Biochemist: The target is UPF0235 protein SAMN05216233_12036 from Desulfoluna.

Target sequence: MFAVEEKKGDLFFRIFVQPKSSKNMVAGIHGDALKVKITAPPVDGAANAMCIKYFSKFLEVSKSSIEIVSGQTGRNKRVRVVLSDTPGDEVKRRNIVKLLTSYS

Starting minibinder sequence: HNNRAAERRDLRIKAILMRIISVLMYADYLTTDEELDAALHEALDILEAAEQEVDERIEEYRAQ

Structural biologist: All structures and binding changes here are computed predictions, not measurements.

Biochemist: What happens with M25->N? The binder's M25, in its first helix, rests against target P42, G74 and R75.

Structural biologist: This variant is expected to be a much weaker binder, so the starting design remains the parent. It has no reliable placement on the target, perhaps because short, polar asparagine gives up packing that this parent depends on.

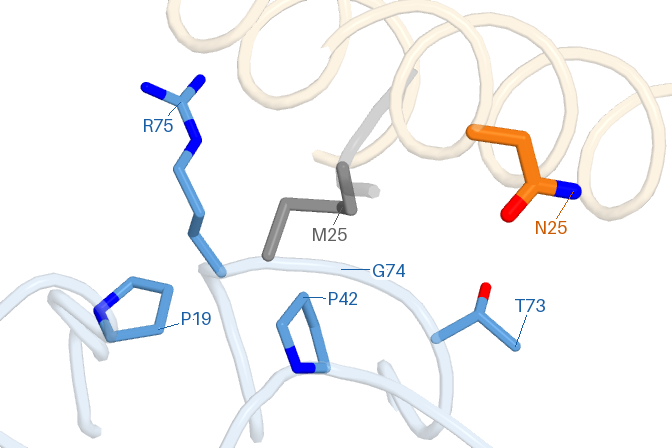
M25->N overlaid on the parent's pose, with the old side chain gray, the new one orange and target residues, including P42 and R75, blue. Dashes in these pictures mark polar contacts in a single prediction; the discussion ignores those that don't recur across predictions.

Biochemist: And Q52->R, in the second helix? The glutamine just grazes target R14.

Structural biologist: A stronger binder is expected, and it becomes the parent. The arginine forms a salt bridge with target D32 and lies against R14, while binder Y29 gains a backbone hydrogen bond to target K20. Pairing with D32 probably outweighs the repulsion between the arginines.

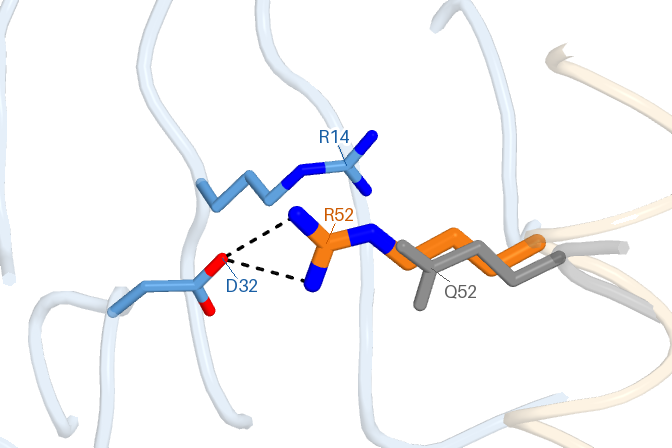
Q52->R beside target R14 and D32.

Biochemist: Suppose M25->N now comes with E53->S. The methionine still meets target P42, G74 and R75, and the glutamate has no lasting target contact.

Structural biologist: The pair is expected to make a stronger binder, and both changes are kept. Binder N25 touches target P42 and hydrogen-bonds to the backbone of T73. Binder Y29 gains contact with target P19, while binder I21 loses its packing against target T73. Binder R52 or S53 may make the asparagine tolerable, but neither new change can be credited alone.

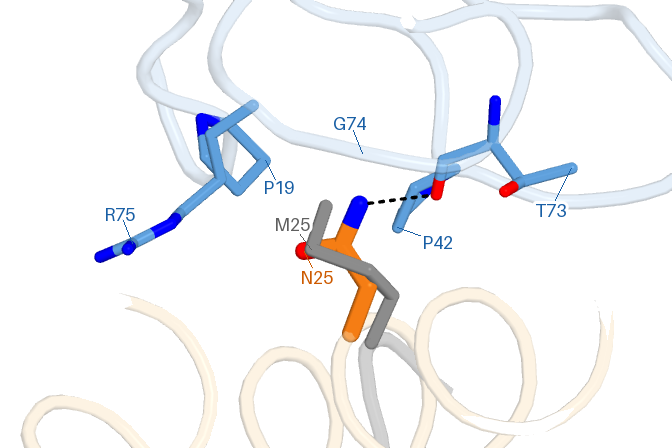
M25->N near target P19, P42 and T73.

Biochemist: What about H41->D, where the second helix brushes target R75?

Structural biologist: Expect a much weaker binder, so the parent stays. No dependable pose emerges. An acid near arginine sounds attractive, and the contacts don't explain the loss.

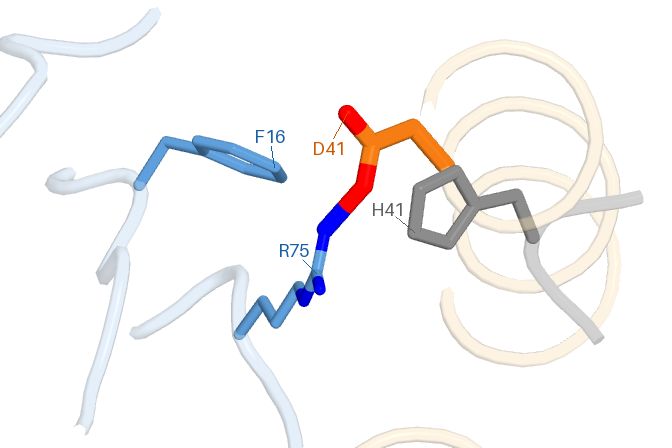
H41->D near target F16 and R75.

Biochemist: Binder Y26 leans on target V43. What does Y26->P do?

Structural biologist: It is expected to give a far weaker binder and is dropped. Proline only skims target P42, and binder N25, D28 and Y29 lose contacts with target P42, K20 and P19, respectively. Lacking a backbone amide hydrogen, proline probably distorts the helix.

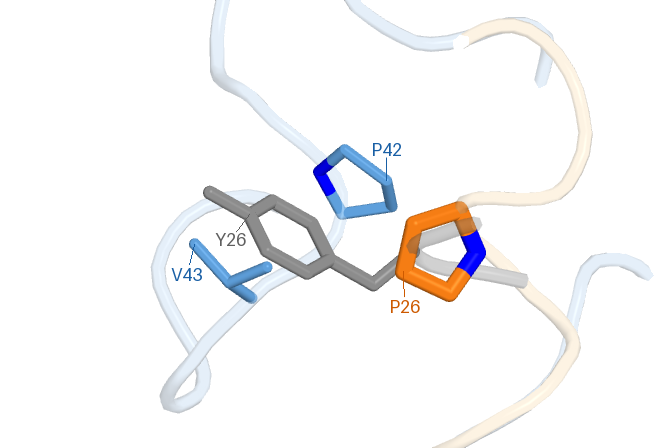
Y26->P beside target P42 and V43.

Biochemist: How about N25->W? The asparagine touches target P42 and hydrogen-bonds to the T73 backbone.

Structural biologist: This one is expected to be a stronger binder and takes over as parent. Tryptophan contacts target V17, P19, P42, T73, G74, R75 and K77. Its broad ring seems to fill a hollow between the target's loops, more than repaying the lost hydrogen bond.

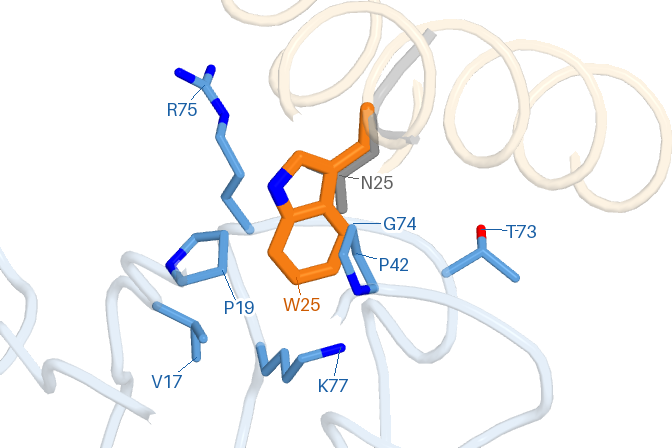
N25->W among target V17, P19, P42, T73, G74, R75 and K77.

Biochemist: Take W25->R with D45->K. The tryptophan occupies that hollow, and the aspartate forms a salt bridge with target R75.

Structural biologist: A much weaker binder is expected, and neither change is kept. The variant cannot be placed with confidence. Lost ring packing and added positive charge near target R75 could both contribute.

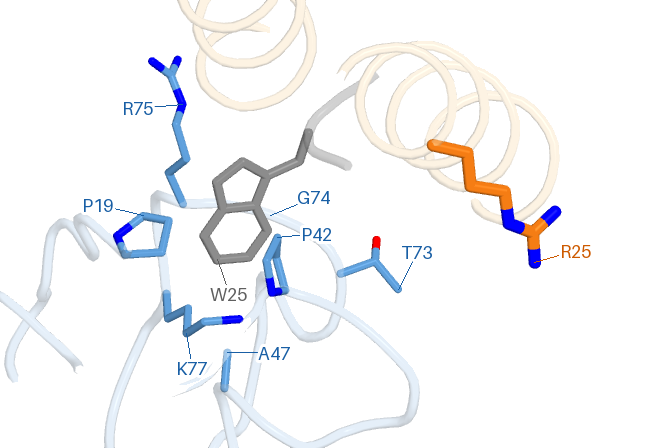
W25->R overlaid on the parent's pose near target P42, R75 and K77.

Biochemist: And W25->M with D28->F? That replaces the same ring, plus an aspartate that hardly reaches target K20.

Structural biologist: Together they are expected to make a far weaker binder, so the parent stands. Methionine contacts only target P42, G74 and R75. Phenylalanine takes over binder Y29's packing against target P19 and its backbone hydrogen bond to K20. Binder I21, D37 and H41 gain contacts with target T73, K20 and R75, respectively. These gains may not cover the loss of tryptophan, though the two changes aren't separated.

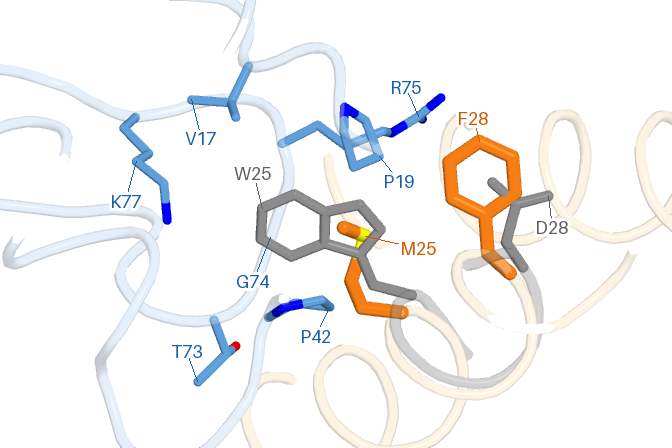
W25->M and D28->F near target P19, P42 and R75.

Biochemist: What of D45->E, at the salt bridge to target R75?

Structural biologist: The expectation is a weaker binder, and aspartate stays. Glutamate scarcely touches R75, and binder E48 loses its hydrogen bond to the backbone of target N76. The charge is unchanged, so the extra length probably spoils the geometry.

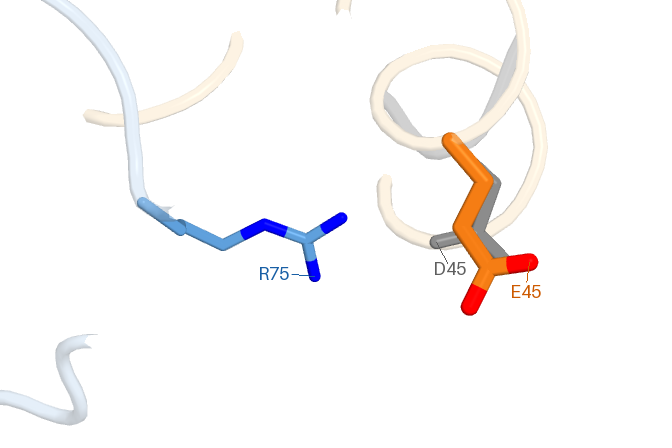
D45->E beside target R75.

Biochemist: Binder E51, in the second helix, lightly touches target G71. How does E51->A fare?

Structural biologist: It is expected to be a much weaker binder and is set aside. Alanine makes no persistent contact. Binder M18 picks up target G71, but binder E59 loses a salt bridge with target R78, which may contribute.

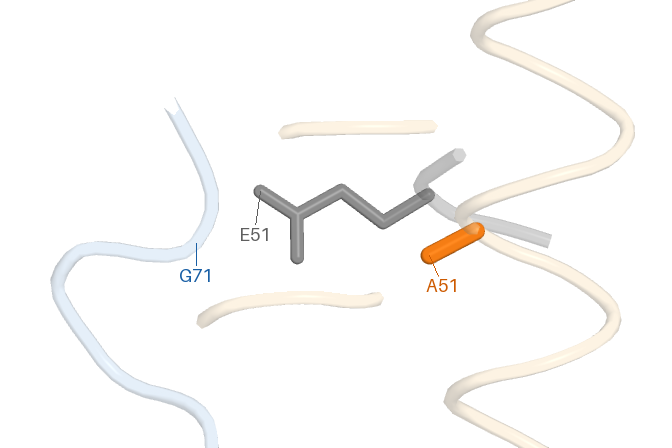
E51->A near target G71.

Biochemist: Consider Y29->F with L44->F. The tyrosine lies against target P19, K20, P41 and P42, with a backbone hydrogen bond to K20. The leucine rests on target R75.

Structural biologist: That combination is expected to be a far weaker binder and isn't adopted. Its pose is uncertain. The missing hydroxyl or crowding near target R75 might be responsible.

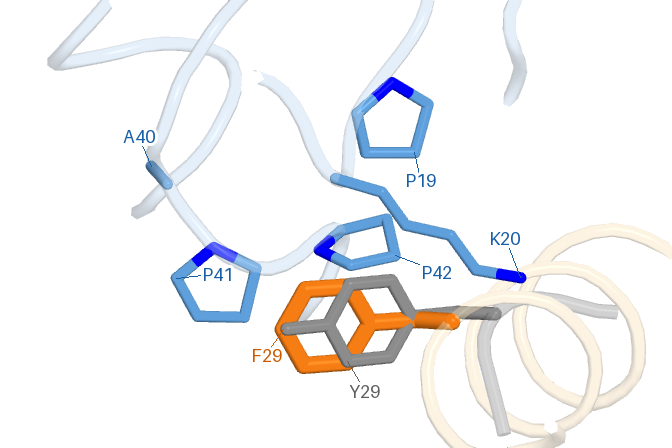
Y29->F among target P19, K20, P41 and P42.

Biochemist: What does E51->L do to the glutamate beside target G71?

Structural biologist: As with alanine, a much weaker binder is expected, so glutamate remains. Leucine finds no stable partner on the target. Both results suggest that charge or polarity matters here, though the direct contacts don't show why.

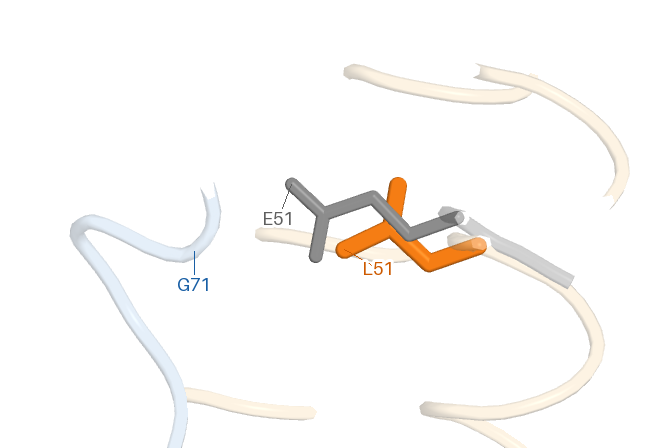
E51->L near target G71.

Biochemist: And W25->A, where the ring sits between the target's loops?

Structural biologist: The variant is expected to be a much weaker binder, and tryptophan is retained. Alanine reaches only target P42, presumably leaving the hollow largely empty.

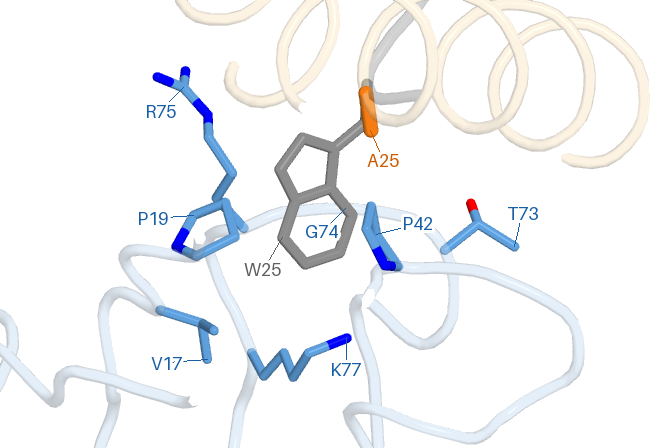
W25->A among target V17, P19, P42 and K77.

Biochemist: Binder R52 pairs with target D32 and lies along R14. What follows from R52->Y?

Structural biologist: A far weaker binder is expected, leaving the parent unchanged. No convincing pose appears, plausibly because neutral tyrosine cannot replace the salt bridge.

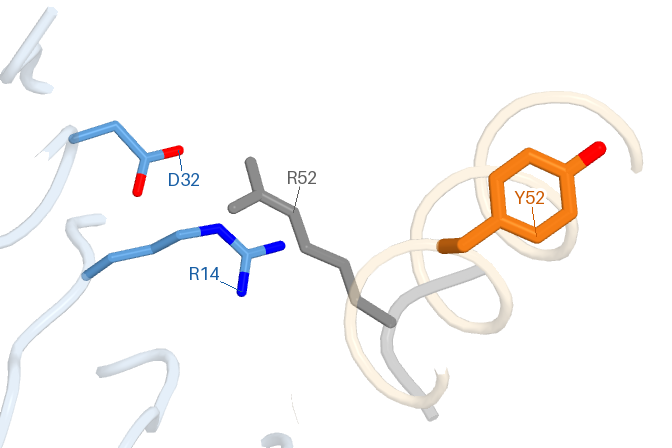
R52->Y overlaid on the parent's pose beside target R14 and D32.

Biochemist: What if E48->Y accompanies R52->Y? The arginine pairs with target D32. The glutamate packs and forms a salt bridge with target R75, and hydrogen-bonds to N76 and both residues' backbones.

Structural biologist: This too is expected to be a much weaker binder, and both changes are discarded. Its placement is unresolved. R52->Y is already damaging alone, so this says little about binder position 48.

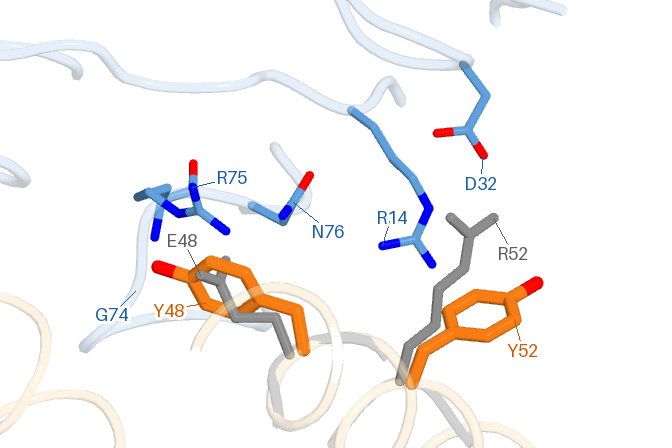
E48->Y and R52->Y overlaid on the parent's pose near target R14, D32, R75 and N76.

Biochemist: How about I21->Y? This first-helix isoleucine only brushes target T73 and G74.

Structural biologist: Expect a far weaker binder, so isoleucine stays. There is no trustworthy pose to inspect, but the ring may be too bulky beside that target loop.

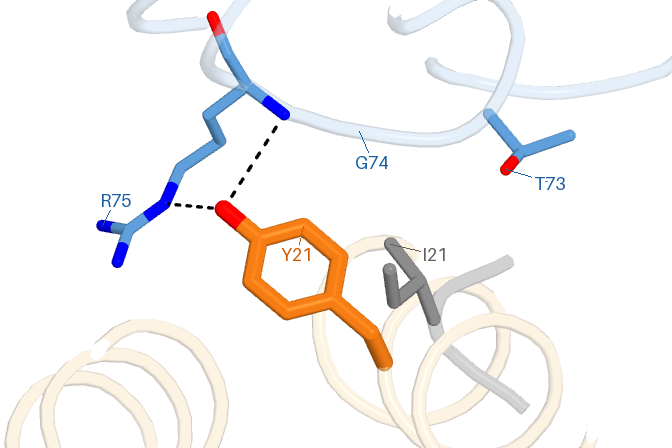
I21->Y near target T73, G74 and R75.

Biochemist: And E48->N, at the glutamate holding target R75 and N76?

Structural biologist: It is expected to be a much weaker binder and isn't kept. The variant settles into no clear pose. Shorter and uncharged, asparagine probably cannot sustain that polar network.

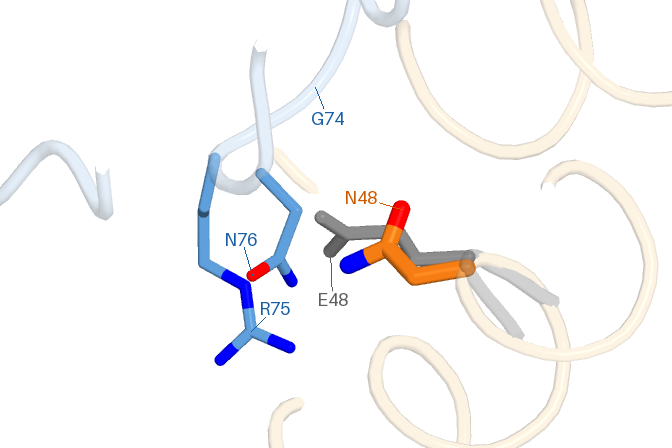
E48->N overlaid on the parent's pose beside target G74, R75 and N76.

Biochemist: Which design comes out best overall?

Structural biologist: The one carrying M25->W, Q52->R and E53->S, which is expected to be a much stronger binder than the start.

Its sequence: HNNRAAERRDLRIKAILMRIISVLWYADYLTTDEELDAALHEALDILEAAERSVDERIEEYRAQ

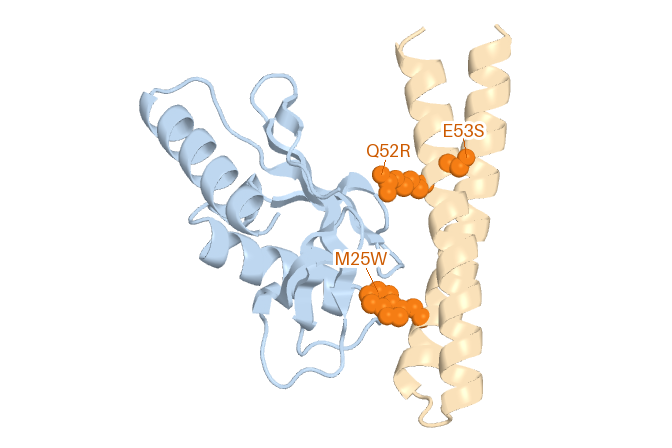
The final complex, with the target pale blue, the binder pale orange and side chains that differ from the start as orange spheres.

Biochemist: So what does this target want from a binder?

Structural biologist: The predictions favor tryptophan at binder position 25, between target P19, P42 and the loop around G74. Around it, binder Y26 and Y29 cover target V43 and the nearby prolines, binder M18 and S22 meet target T73, and binder Y29 and T31 make backbone hydrogen bonds to target K20.

On the second helix, they favor matched charges: binder D45 and E48 at target R75, with binder L44 packed alongside, binder R52 at target D32, and binder E59 at target R78. They also favor keeping binder I21, H41 and E51, despite their faint contacts.

They argue against proline at binder position 26, shrinking the tryptophan, lengthening the acid at 45, or removing the charge at 48 or 52.